# Substitutions in a nanobody designed against a Sphingobacterium KTSC domain-containing protein

Target, the KTSC domain-containing protein: MMNFNRKFEHTVDGKQILFDVTYDPSTHHFQVLENGQEVGYLLKFDMTQRVWSTEGTVEPALPAEELALLVQKNFGHFV

Starting nanobody, numbered sequentially along the chain: QVQLVESGGGLAQAGGSLRLSCAASGRTFSSYLYAWFRQPPGKEREFVAAGIWSGGETYYADSVKGRFTISRDNAKNTVYLQMNSLKPEDTAVYYCAADDNLLLIILPGYRYWGQGTQVTVSS

A model of the two together, with the target as the first chain:
Amino acid sequence: MMNFNRKFEHTVDGKQILFDVTYDPSTHHFQVLENGQEVGYLLKFDMTQRVWSTEGTVEPALPAEELALLVQKNFGHFV
Amino acid sequence: QVQLVESGGGLAQAGGSLRLSCAASGRTFSSYLYAWFRQPPGKEREFVAAGIWSGGETYYADSVKGRFTISRDNAKNTVYLQMNSLKPEDTAVYYCAADDNLLLIILPGYRYWGQGTQVTVSS
Repeated sequence: MMNFNRKFEHTVDGKQILFDVTYDPSTHHFQVLENGQEVGYLLKFDMTQRVWSTEGTVEPALPAEELALLVQKNFGHFV
Repeated sequence: QVQLVESGGGLAQAGGSLRLSCAASGRTFSSYLYAWFRQPPGKEREFVAAGIWSGGETYYADSVKGRFTISRDNAKNTVYLQMNSLKPEDTAVYYCAADDNLLLIILPGYRYWGQGTQVTVSS
């Protein structure tokens, strides 16, 4: 419950990327770092326009909707 | 368009069980994401469990893993939360939620919400 950080690997275009993701329960945003970089991007859902987007200067490895599914799968358990 | 009504809340002892129900009416369940959230006293609403109505996938918060089970009955348009091995920390108002955006999963931006049902677990 209190662990809002997850680290996992996922293969993108044949290369394995280490994702380091922190969820902020007050804003409902995900801070994402790829491959140990100190600067990453914010993955967020706009509650008004109802779209996923990323924000920041770092280019994400995946489109926002693919990131949304991948990230959230790692904060829960599939059955 | 979609109305959700929770029931089954109440008082339980630690280690006990409760089963919550969420009856849905109005527009179809077949392509919706359905979820349970809870709001403990003095805290923000937090994710508990979710499922995709047309698929088999379910998601659970770490705090309820292995203790709670989300399920559905398509014929009754009803979602259930089976709550086993209850702890005092499970005390909260439990809310049922639904949305046609299948990527909301753990986020509380669902369009449709029930009014909540109180669950109180005493030690």

All structures and outcomes here are predictions from modelling, with no experimental test behind them.

## 1. D99N

The D99N variant will presumably bind far more weakly than the starting sequence, our initial working design. Asp99, in the nanobody's CDR3, forms a salt bridge with the target's Arg50. Asparagine is similar in size but neutral, and the variant cannot be docked reliably, which suggests that the charge matters.

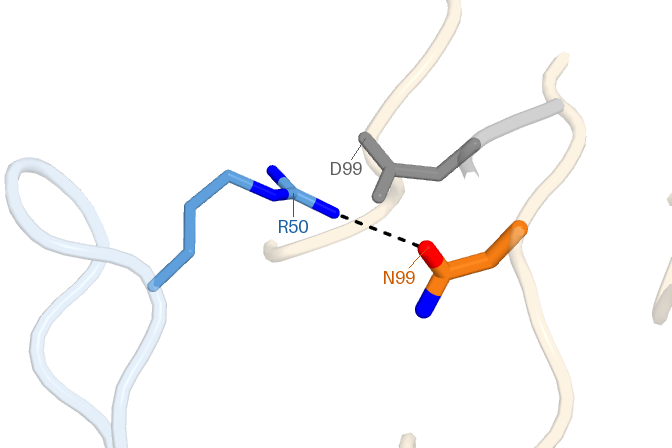
D99N beside target Arg50, with the old side chain in gray, the new one in orange and the target in blue. Each close-up shows one of several predicted models, with close polar atoms joined by dashes; the text follows the consensus of the predictions, so the two can differ.

## 2. Y59S

Variant Y59S behaves as a poorer binder in the model. Tyr59 in CDR2 rests against the target's Phe78. Serine keeps that contact and the nanobody's Ile52 joins in, but a small polar side chain probably covers the ring less effectively.

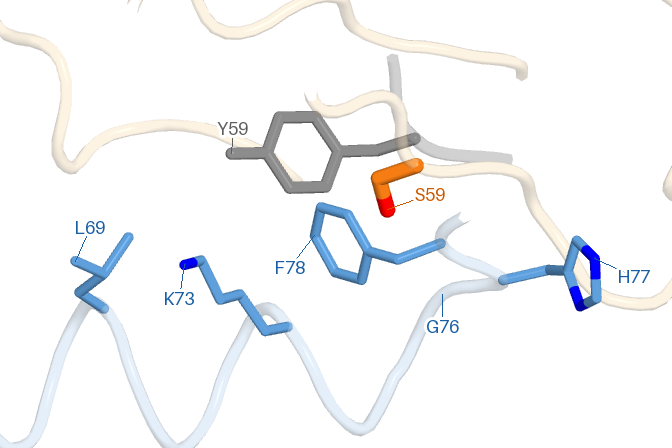
Y59S with target Lys73, Gly76, His77 and Phe78.

## 3. R111W

Following R111W, the complex is predicted to be much less stable. Arg111 in CDR3 lies against the target's Arg50, so removing a like charge might look helpful. However, the tryptophan variant has no dependable binding position. Its bulky ring may not fit, though the contacts cannot settle that.

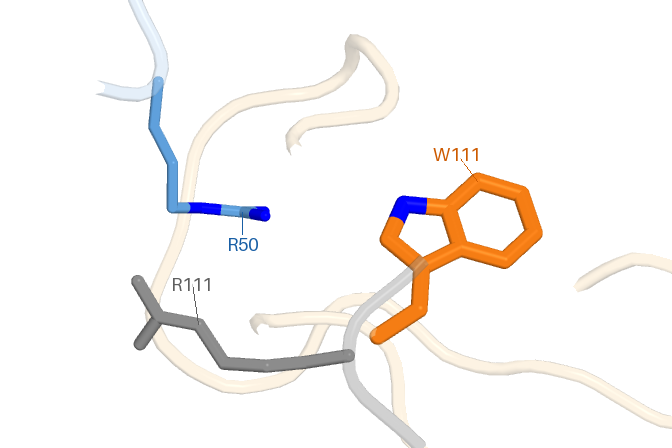
R111W laid onto the earlier design's pose, near target Arg50.

## 4. P108H

Relative to the working design, P108H seems to disfavor the modelled complex. Pro108 in CDR3 touches the target's His28, whereas histidine leaves the pose uncertain. Proline restricts the backbone, so it may help hold the loop in shape.

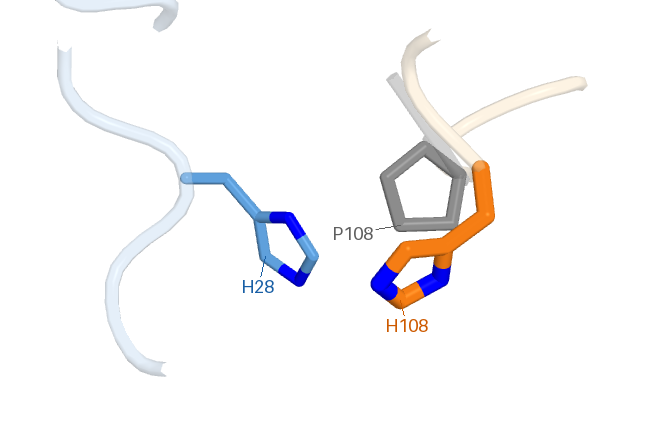
P108H next to target His28.

## 5. I106V

For binding, I106V is predicted to be harmful. Ile106 in CDR3 contacts the target's Phe30 and Gln72, and its backbone hydrogen-bonds to Gln72. Valine keeps both Gln72 interactions but loses Phe30, while the nanobody's Pro108 picks up target Met47. One carbon shorter, valine probably fills this aromatic site less well.

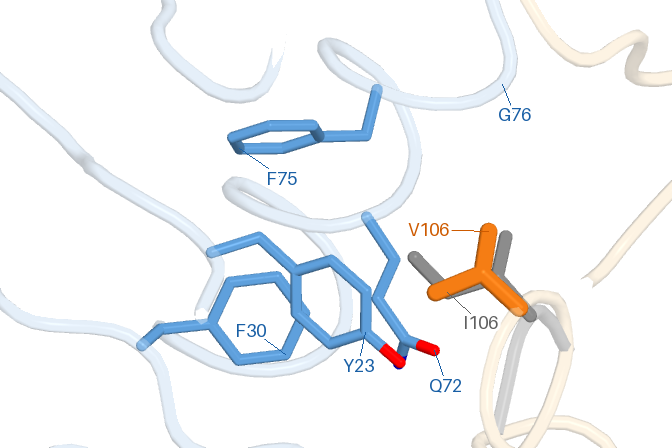
I106V among target Tyr23, Phe30, Gln72 and Phe75.

## 6. I106E

With I106E applied, predicted binding is sharply reduced, and no trustworthy pose emerges. Glutamate puts a charge where isoleucine meets the target's Phe30. Stripping water from a carboxylate in such a nonpolar spot is likely to be costly.

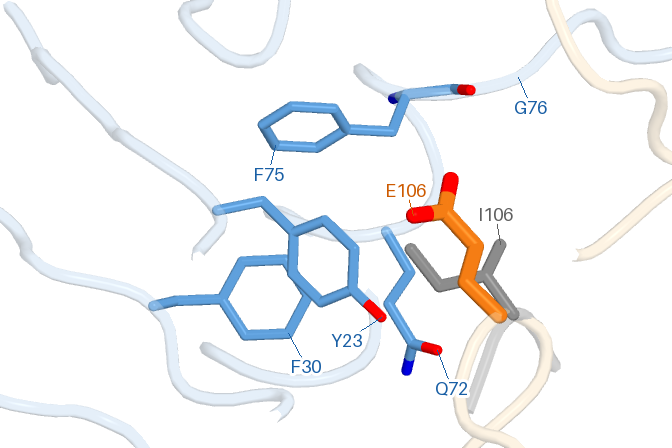
I106E laid onto the earlier design's pose, near target Tyr23, Phe30, Gln72 and Phe75.

## 7. I106L

The I106L variant is expected to bind on par with the working design. Leucine preserves the interactions with target Gln72 and trades Phe30 for Tyr23. The site appears to accept either isomer, provided a hydrophobic side chain reaches an aromatic ring. Ile106 stays.

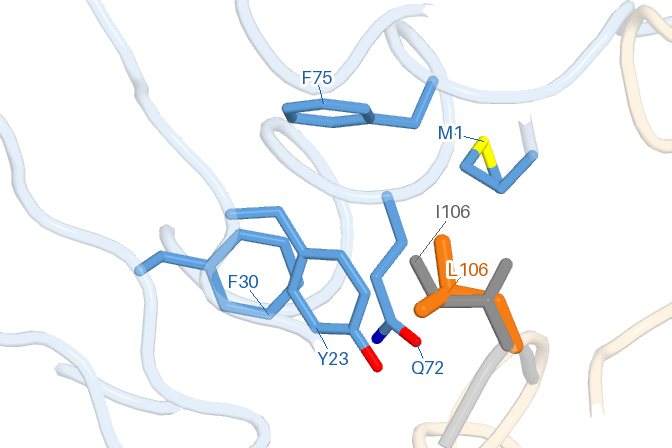
I106L among target Tyr23, Phe30, Gln72 and Phe75.

## 8. T58E

Variant T58E is modelled as roughly equivalent to the working design. Thr58 in CDR2 only grazes the target's His77, Phe78 and Val79. With glutamate, a main-chain hydrogen bond forms to Val79, and the nanobody's Ile106 gains target Phe75. That hydrogen bond does not use the new side chain, which may explain the lack of benefit. Thr58 is kept.

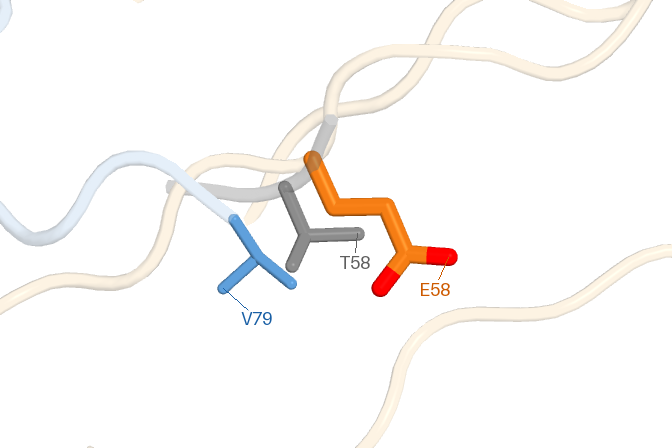
T58E alongside target Val79.

## 9. Y110L

Following Y110L, the computed complex is far less stable. Tyr110 in CDR3 makes no consistent contact with the target, yet leucine leaves the pose unresolved. The ring may support the loop from within the nanobody, but the interface contacts offer no explanation.

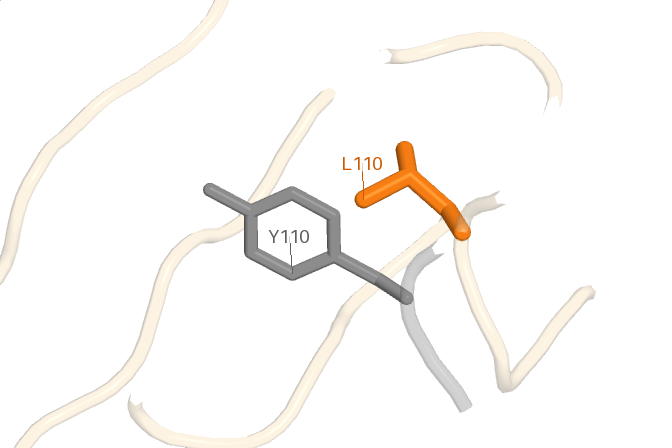
Y110L, with no target residue close enough to be drawn.

## 10. L103F

Relative to the working design, L103F appears to disfavor complex formation in the model. Leu103 in CDR3 nestles against the target's Trp52, Glu65 and Leu69, with backbone hydrogen bonds to Trp52 and Gln72. Phenylalanine retains those bonds but no longer packs against Trp52, while the nanobody's Leu107 gains target His28. A larger, flat ring may suit this space less well than leucine does.

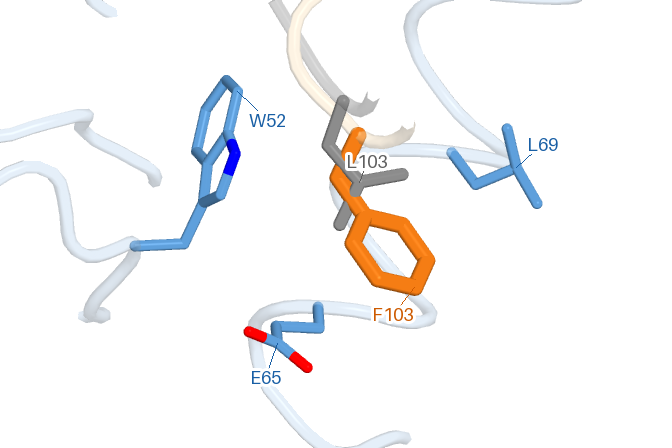
L103F with target Trp52, Glu65 and Leu69.

## 11. Y59L

Y59L is predicted to benefit binding. Where Tyr59 contacts only the target's Phe78, leucine meets Lys73, Gly76, His77 and Phe78. It plausibly settles closer than tyrosine while offering the nonpolar surface that serine lacks. This candidate becomes the working design.

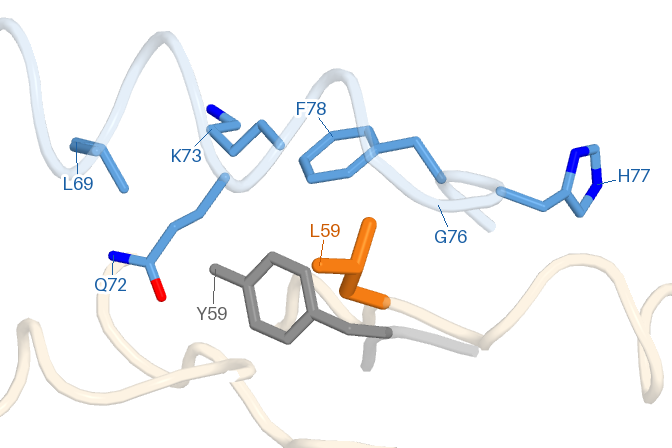
Y59L with target Lys73, Gly76, His77 and Phe78.

## 12. Y34M

With Y34M added, binding is presumably enhanced. Neither tyrosine nor methionine at this CDR1 position keeps up any contact with the target, so the contacts do not account for the gain. An effect on the nanobody's internal packing is possible. The working design now carries Y59L and Y34M.

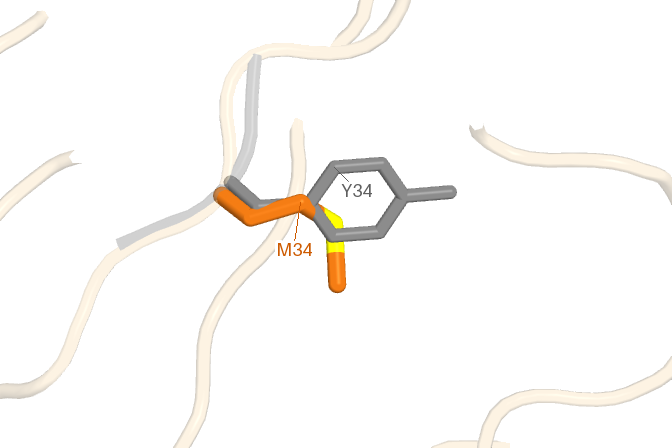
Y34M, with no target residue near enough to be drawn.

## 13. N101S

The N101S variant will presumably bind much more weakly than the working design. Asn101 in CDR3 brushes the target's Phe45 and Arg50. Serine brushes only Arg50, and the nanobody's Ile105 gains a backbone hydrogen bond to target Gln72. These small shifts hardly explain so large a drop; asparagine may help shape the loop.

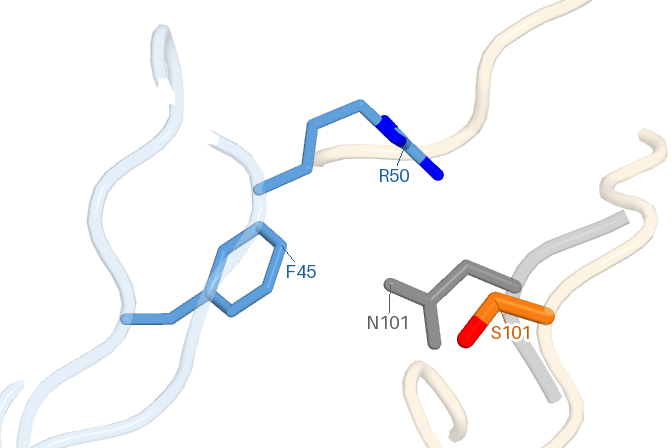
N101S near target Phe45 and Arg50.

## 14. L103F

Tried again on top of Y59L and Y34M, L103F behaves as a severely compromised binder in the model. This time phenylalanine keeps all of leucine's partners on the target: Trp52, Glu65, Leu69 and Gln72. The lost Trp52 contact in candidate 10 therefore cannot be the general explanation. Poor fit of the ring remains plausible in both backgrounds.

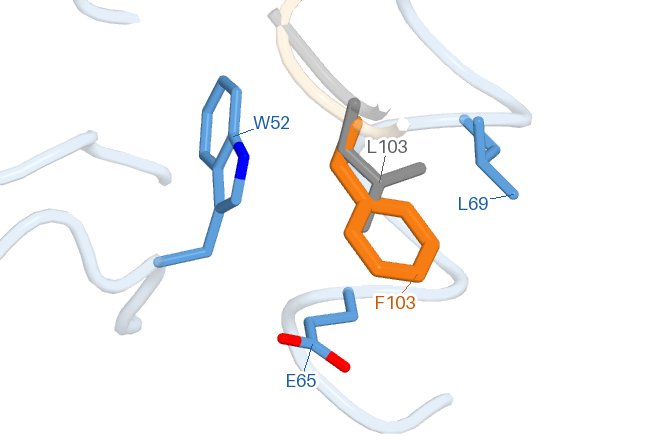
L103F beside target Trp52, Glu65 and Leu69.

## 15. P108Y

Following P108Y, the complex is expected to be far less stable. Tyrosine touches the target's His28 just as proline does, so that contact alone is not enough. Together with P108H, this suggests that CDR3 needs proline's rigidity or compactness here.

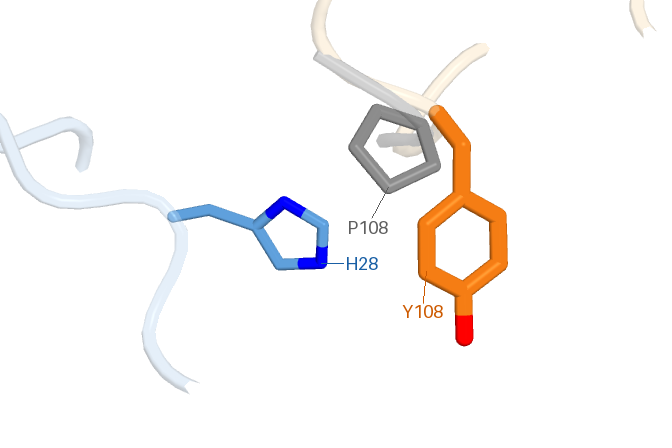
P108Y next to target His28.

## 16. G109F

Relative to the working design, G109F seems to favor the predicted complex. Gly109 in CDR3 makes a backbone hydrogen bond to the target's Arg50. Phenylalanine gives that up but lies against His28 and Met47, while the nanobody's Leu107 gains target Tyr23. The added packing probably outweighs the lost bond, and the substitution is carried forward.

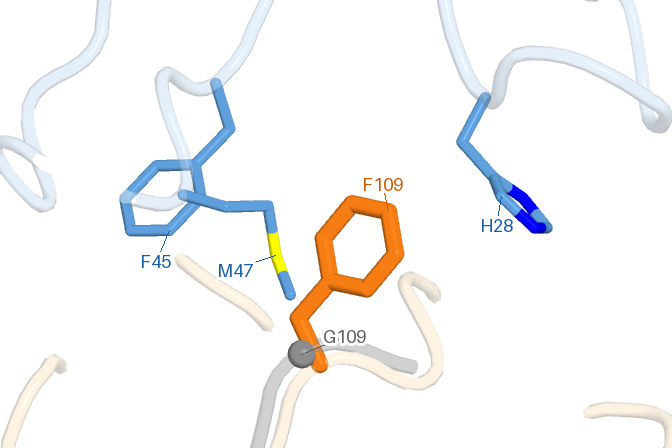
G109F with target His28, Phe45 and Met47.

## What this target wants from a binder

The best design combines Y34M, Y59L and G109F. It is predicted to bind far better than the starting nanobody, with a confidently modelled interface.

Final sequence: QVQLVESGGGLAQAGGSLRLSCAASGRTFSSYLMAWFRQPPGKEREFVAAGIWSGGETLYADSVKGRFTISRDNAKNTVYLQMNSLKPEDTAVYYCAADDNLLLIILPFYRYWGQGTQVTVSS

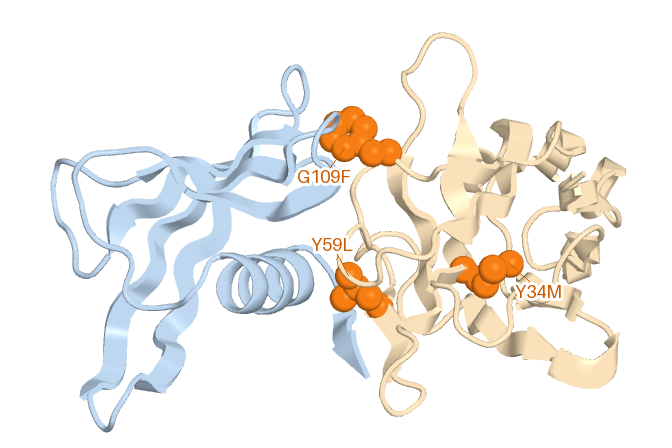
The whole final complex, with the target in pale blue, the nanobody in pale orange and side chains that differ from the start as orange spheres.

The predictions favor a hydrophobic CDR3, from Leu103 to Phe109, spread over the target's Tyr23, His28, Phe30, Phe45, Met47 and Trp52, with backbone hydrogen bonds to Trp52 and Gln72. Within that loop they favor leucine at 103, isoleucine or leucine at 106, proline at 108 and phenylalanine at 109. They also favor keeping Asp99 negatively charged opposite target Arg50.

A second patch grips the target's C-terminal end, where the models prefer a medium-sized hydrophobic side chain, leucine, at nanobody position 59. The nanobody's Ile52 and Glu57 also meet target Phe78, Thr58 and Tyr60 make main-chain hydrogen bonds with Val79 and His77, and Asp62 forms a nearby salt bridge with Arg6. Away from the interface, methionine is preferred to tyrosine at 34.

The predictions argue against serine at 59, valine or glutamate at 106, and aromatic rings at 103, 108 or, in the case of tryptophan, 111. They also favor leaving Asn101 and Tyr110 alone: both make little or no target contact, yet the replacement tried at each is computed to be very costly.